A tryptophan at the very end of the target chain marks one edge of this site, which is otherwise built mostly from loops. The target is a bacterial metallo-beta-lactamase domain-containing protein, and the binder is a helical minibinder of 68 residues.

Target: MTVSHAPETIELPGAKISRISVGPLDNNVYLVEDLATRNALLIDAANETGRILEMVANSGSKVALILTTHQHPDHWQSLADVAKELDAPTAIGRLDAPGVPVPADQLLTDGDELRIGELQLPVVELRGHTPGSVALSLSQADSPTHVFTGDSLFPGGVGKTTSPEDFDSLINDVTERIFGRLPDTTAVHPGHGAGTTLGVERPHLGEWRARGW

Starting binder: MNEELFEDLDIESKAVSLSPQQAEIVFKLAFKVIKEEKTYEAAKERLMKDAPMVDEEEIEKVIDYLLS

The predicted pose of the binder on its target:
Amino acid sequence: MTVSHAPETIELPGAKISRISVGPLDNNVYLVEDLATRNALLIDAANETGRILEMVANSGSKVALILTTHQHPDHWQSLADVAKELDAPTAIGRLDAPGVPVPADQLLTDGDELRIGELQLPVVELRGHTPGSVALSLSQADSPTHVFTGDSLFPGGVGKTTSPEDFDSLINDVTERIFGRLPDTTAVHPGHGAGTTLGVERPHLGEWRARGW
Amino acid sequence: MNEELFEDLDIESKAVSLSPQQAEIVFKLAFKVIKEEKTYEAAKERLMKDAPMVDEEEIEKVIDYLLS
């Protein structure tokens, strides 16, 4: 069966989420549009510059900000080219900014809120996969919340860590700042591969803690 | 549901200490790289560059598993 190259889309009241999968690691690039203003957030300009620019062009929206969720290179290979072509400012978590050679226009900390047109997207730090990984959520009236977790939370587990201390930090932040604050109906949009919901994953938190990764 | 994939994902997940989904992505890339490169060392070098979430020892385990 032919794999579609068109973005996968989710429509919300006043917003639209589009996703393409790029590069050899199936990196997800998300476009989050405010439909009232046609301003958009691009999340992780990871790879395949032409496909990212095509998705943006076909949307008819203007990218007001490009967010890099964390410093790992597979999430920003197209960042310089996409930011230049779109004339768009860039953002990253403050502790990860030194790991990305493209200077950021905005440094994020835990508790910040991104404003894209009329959309408001609260930011949390999820520390452990990288020191400055961020996640952000979108809640529109009478619809499920959507959270973009980068590589901090996936179906089946949290992201890779290199020490027990980093694993403890990550599982604790994910538990407290994602699972502890958002309902089971929340859709999870990870940095690679398929999404999930918090409800599907929540029963497995104890298993992940015992497993250690 | 694919039980064979699920079993492979458990083994793959432990080998690289990644969630099952990320492990599957790494193993798919590794399978492609091993088929395309002529030598073990070329495959390893390419994987270290292309899959930075796994370290050299884990990459060697992945290659050894796929070649076994």

Nothing here is measured: the structures and effects on binding are a prediction model's guesses, presumably sensible ones.

At the start, the end of the binder's helix 2 and the following loop lie against target W213 and K160, while helix 3 meets target F154, H192 and L25. Each trial modifies the best design so far, called the reference.

## Trial 1: V16E and Q22I

Together, V16E and Q22I score far below the starting design. Originally, V16 in helix 2 makes a backbone hydrogen bond to target K160, and Q22 in helix 3 rests against target F154. The variant cannot be placed reliably, so its contacts cannot tell us which substitution is responsible.

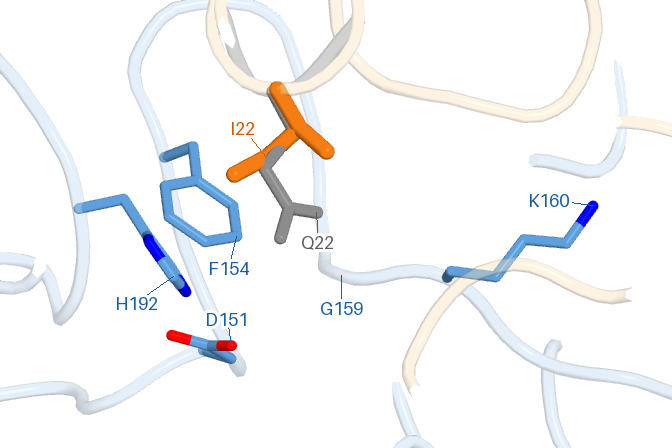
Q22I near target F154, K160 and H192, with the old side chain gray, the new one orange and target residues blue. Throughout, dashed lines are the polar contacts of just the one model drawn; the text follows the consensus of the predictions, so the two can differ.

## Trial 2: Q22L

Q22L is computed to be favorable and becomes the reference. Leucine keeps the glutamine's contact with target F154 and also reaches target H192. A nonpolar side chain probably suits the phenyl ring better than an amide, which is costly to take out of water.

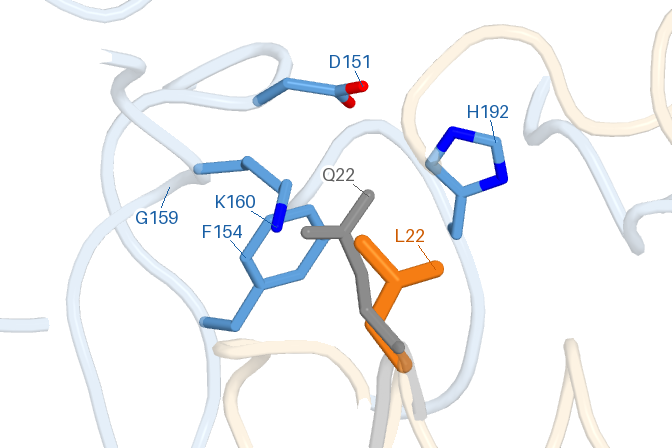
Q22L beside target F154 and H192.

## Trial 3: V26F

The predicted effect of V26F, in helix 3, is positive, and it is carried forward. Valine has no consistent partner, and phenylalanine only grazes target L25. However, binder A51 now meets target L25, and binder P52 meets target P73 and D74. The benefit may be indirect, with the larger ring helping to position that binder loop.

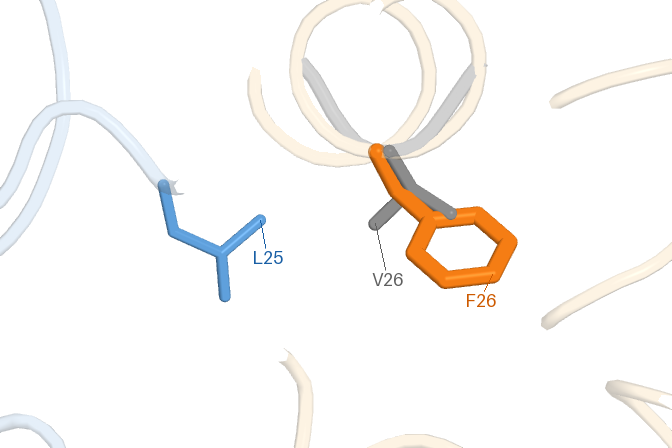
V26F with target L25.

## Trial 4: Q21L

With Q21L the design is much less likely to bind, by the model, and the reference stands. Both side chains reach from helix 3 to target P155, G193 and A194, but only glutamine hydrogen-bonds to the target backbone, at H192 and A194. Leucine presumably covers these polar groups without satisfying them.

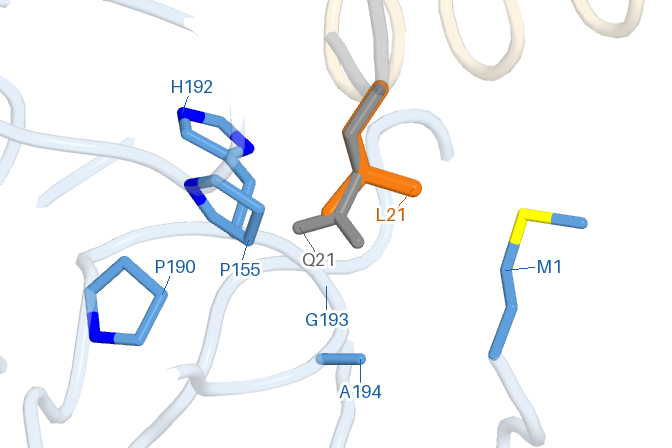
Q21L among target P155, H192, G193 and A194.

## Trial 5: D50W and A51V

Combining D50W and A51V is computed to be strongly unfavorable, so neither is kept. Position 50, in helix 4, trades target P24 for D74 and Q77, while loop position 51 stays against target L25. Binder M53 gains target H72, but binder S13 loses its hydrogen bond to target W213, and binder S19 leaves target F154 and G157. The added bulk may shift the whole binder, though neither substitution is tested alone.

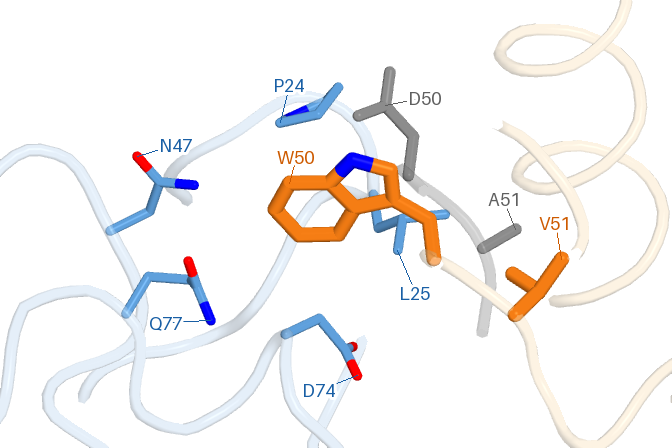
D50W and A51V with target P24, L25, D74 and Q77.

## Trial 6: D50E and E58A

The variant carrying D50E and E58A scores far below the reference and is dropped. Glutamate at 50 still touches target P24, but alanine at 58, in helix 5, removes the salt bridge to target K160. Binder S17 also parts from target W213, and binder P52 from target P73 and D74. The missing charge pair is a plausible cause, although D50E may contribute.

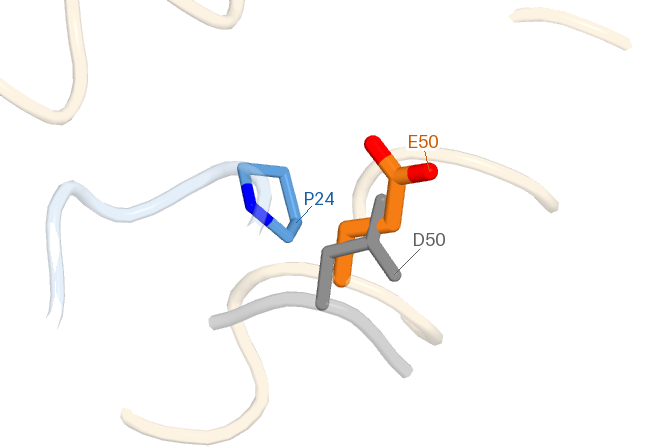
D50E next to target P24.

## Trial 7: S13N and S19Y

S13N with S19Y has a large negative predicted effect, leaving the reference unchanged. Asparagine in helix 2 loses the serine's hydrogen bond to target W213, and tyrosine in the loop keeps target F154 but not G157. Binder V16, P20 and Q21 lose their links to target K160, G156 and H192, respectively, while binder M53 gains a backbone hydrogen bond to K160. Tyrosine may crowd the glycine-rich target loop, but the two effects cannot be separated.

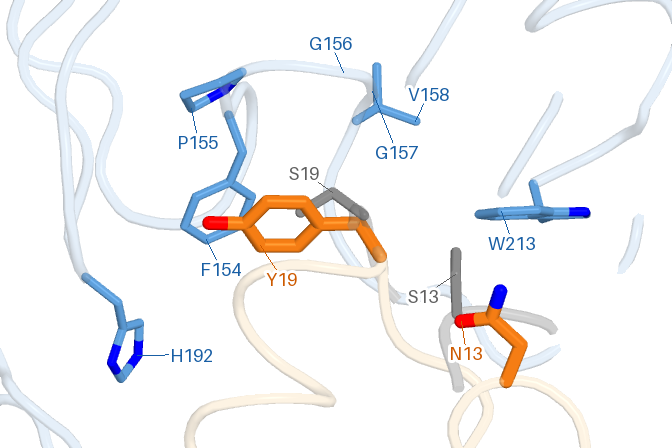
S19Y and S13N with target F154, G157 and W213.

## Trial 8: L22V

L22V scores about level with the reference, which keeps its leucine. Valine still touches target F154 but falls short of H192. This suggests that nonpolar contact with F154 matters more here than the extra reach.

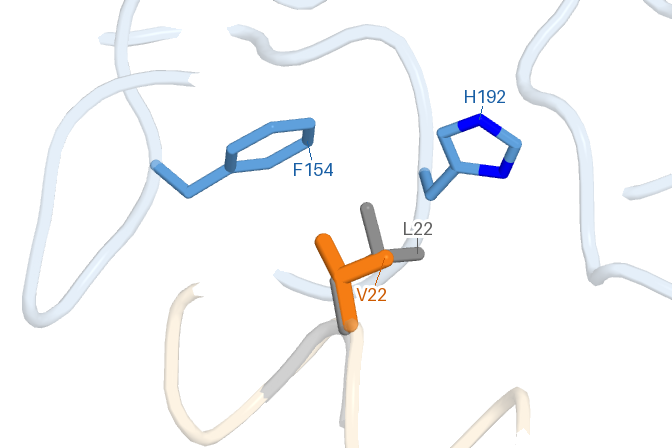
L22V beside target F154 and H192.

## Trial 9: P20Y and Q21L

By the model, P20Y plus Q21L makes binding far less likely, and both are discarded. In the reference, these helix 3 residues lie against target G156 and the target's H192 to A194 stretch, respectively. The variant has no dependable placement. Since Q21L is already strongly unfavorable alone, we learn little about the tyrosine.

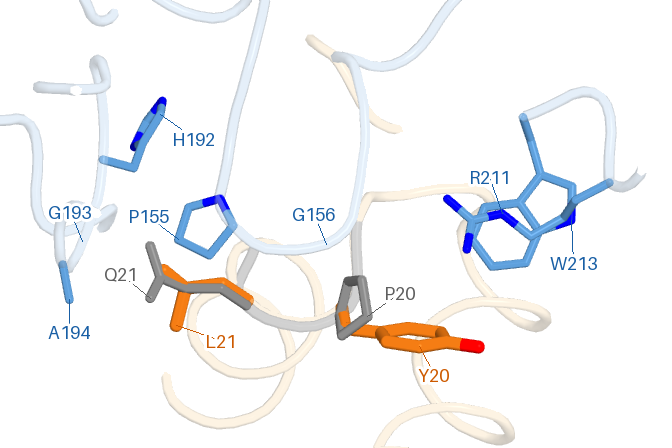
Q21L and P20Y near target P155, G156, H192 and A194.

## Trial 10: V16D and P52Y

V16D and P52Y together are computed to be very unfavorable and are not kept. They alter two separate contacts, the backbone hydrogen bond from binder V16 to target K160 and the loop proline's fit against target P73 and D74. The model finds no convincing arrangement for this complex, so the cause remains open.

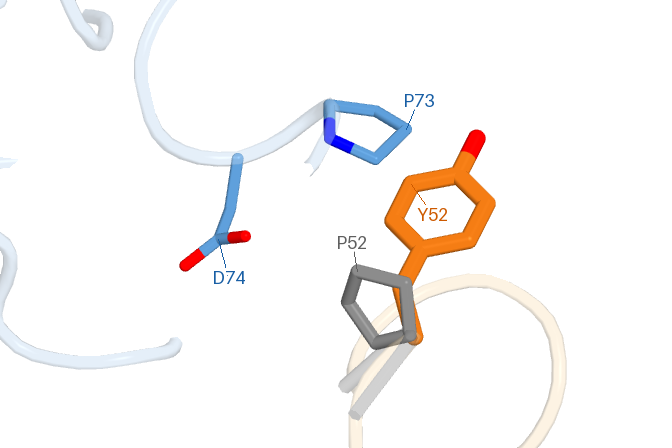
P52Y with target P73 and D74.

## Trial 11: V16E

On its own, V16E scores far below the reference, so valine stays. The backbone hydrogen bond to target K160 disappears, and binder S13, K14 and S17 all lose target W213. Glutamate might be expected to pair with the lysine, yet it finds no stable partner. Valine probably helps seat the end of helix 2. This substitution could also account for trial 1, without clearing Q22I.

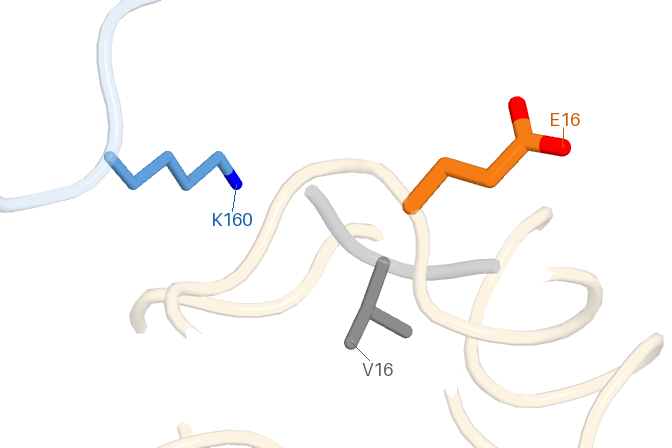
V16E near target K160.

## Trial 12: M53S

For M53S the predicted effect is strongly negative, and methionine is retained. This loop residue spans target L25 and K160, whereas serine makes a hydrogen bond to target H72 instead. That polar contact apparently cannot replace the packing of a long, flexible, nonpolar side chain.

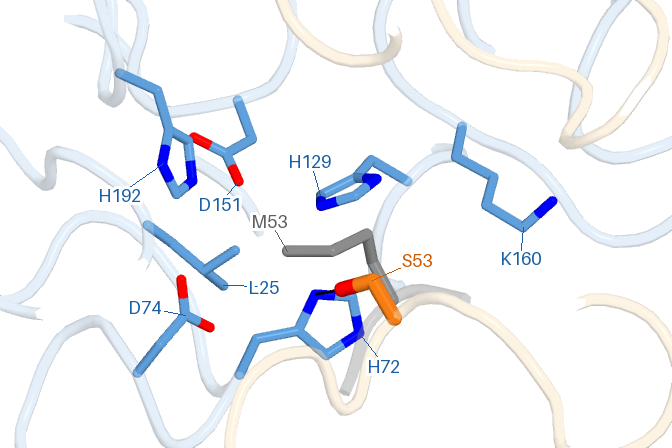
M53S among target L25, H72 and K160.

## Trial 13: Q21V

Q21V leaves the design much less likely to bind, by the model, and is set aside. Valine touches only target P155, without the glutamine's hydrogen bonds. Binder S13 and S17 also lose target W213, and binder M53 loses target K160. As with leucine, the likely problem is a side chain that cannot pair with the target backbone.

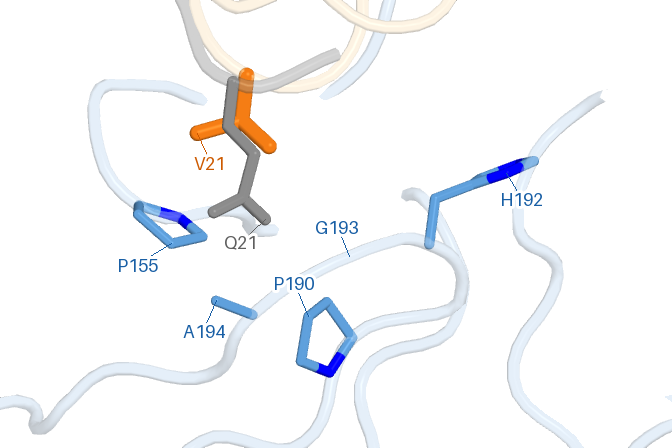
Q21V near target P155, H192 and A194.

## Trial 14: S17A

S17A is computed to be roughly neutral, and the reference is unchanged. Alanine lies against target W213 as serine does, so the hydroxyl seems dispensable at this loop position.

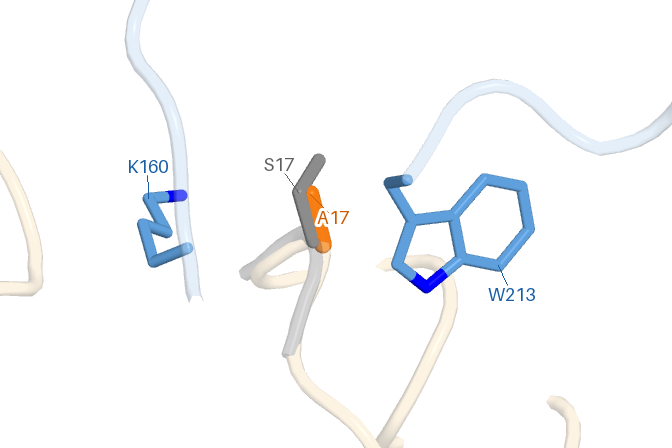
S17A with target W213 and K160.

## Trial 15: S17K and S19P

The pair S17K and S19P scores above the reference and is adopted. Both loop positions keep their target partners, W213 for lysine and F154 and G157 for proline. Binder S13 loses its hydrogen bond to W213, and binder Q21 its bond to target H192, so the contacts do not explain the gain. Proline may stiffen the loop, or lysine may suit the indole ring, but neither can be credited alone.

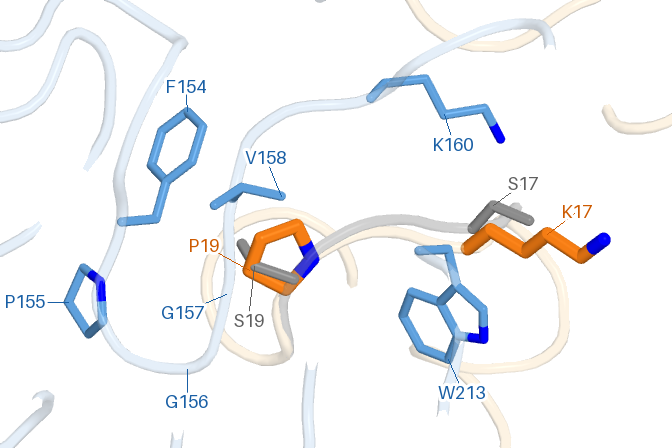
S19P and S17K with target F154, G157 and W213.

## The final design and what the target wants

The best design carries S17K, S19P, Q22L and V26F. It scores far above the start, and its interface is predicted with confidence.

Final binder: MNEELFEDLDIESKAVKLPPQLAEIFFKLAFKVIKEEKTYEAAKERLMKDAPMVDEEEIEKVIDYLLS

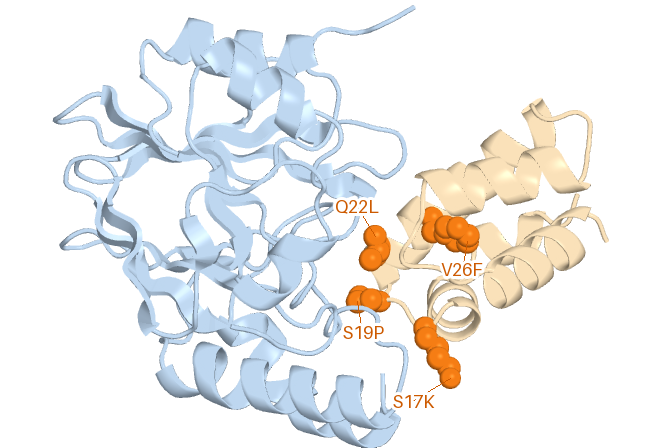
The final complex, with the target pale blue, the binder pale orange and side chains that differ from the start as orange spheres.

The predictions favor a binder that offers hydrogen bonds to the target's backbone and nonpolar surface to its hydrophobic side chains. On helix 3, that means glutamine at 21, bonded to target A194, leucine or valine at 22 against target F154, and phenylalanine at 26 near target L25. Around target K160, they favor binder V16 and M53, and probably the salt bridge from binder E58. Binder position 17, against target W213, tolerates serine or alanine, and does best as lysine paired with proline at 19.

They disfavor aliphatic replacements at 21, an acidic residue at 16 and a short polar one at 53. Large aromatics at 19, 20, 50 and 52 also look risky, though that evidence comes only from paired substitutions.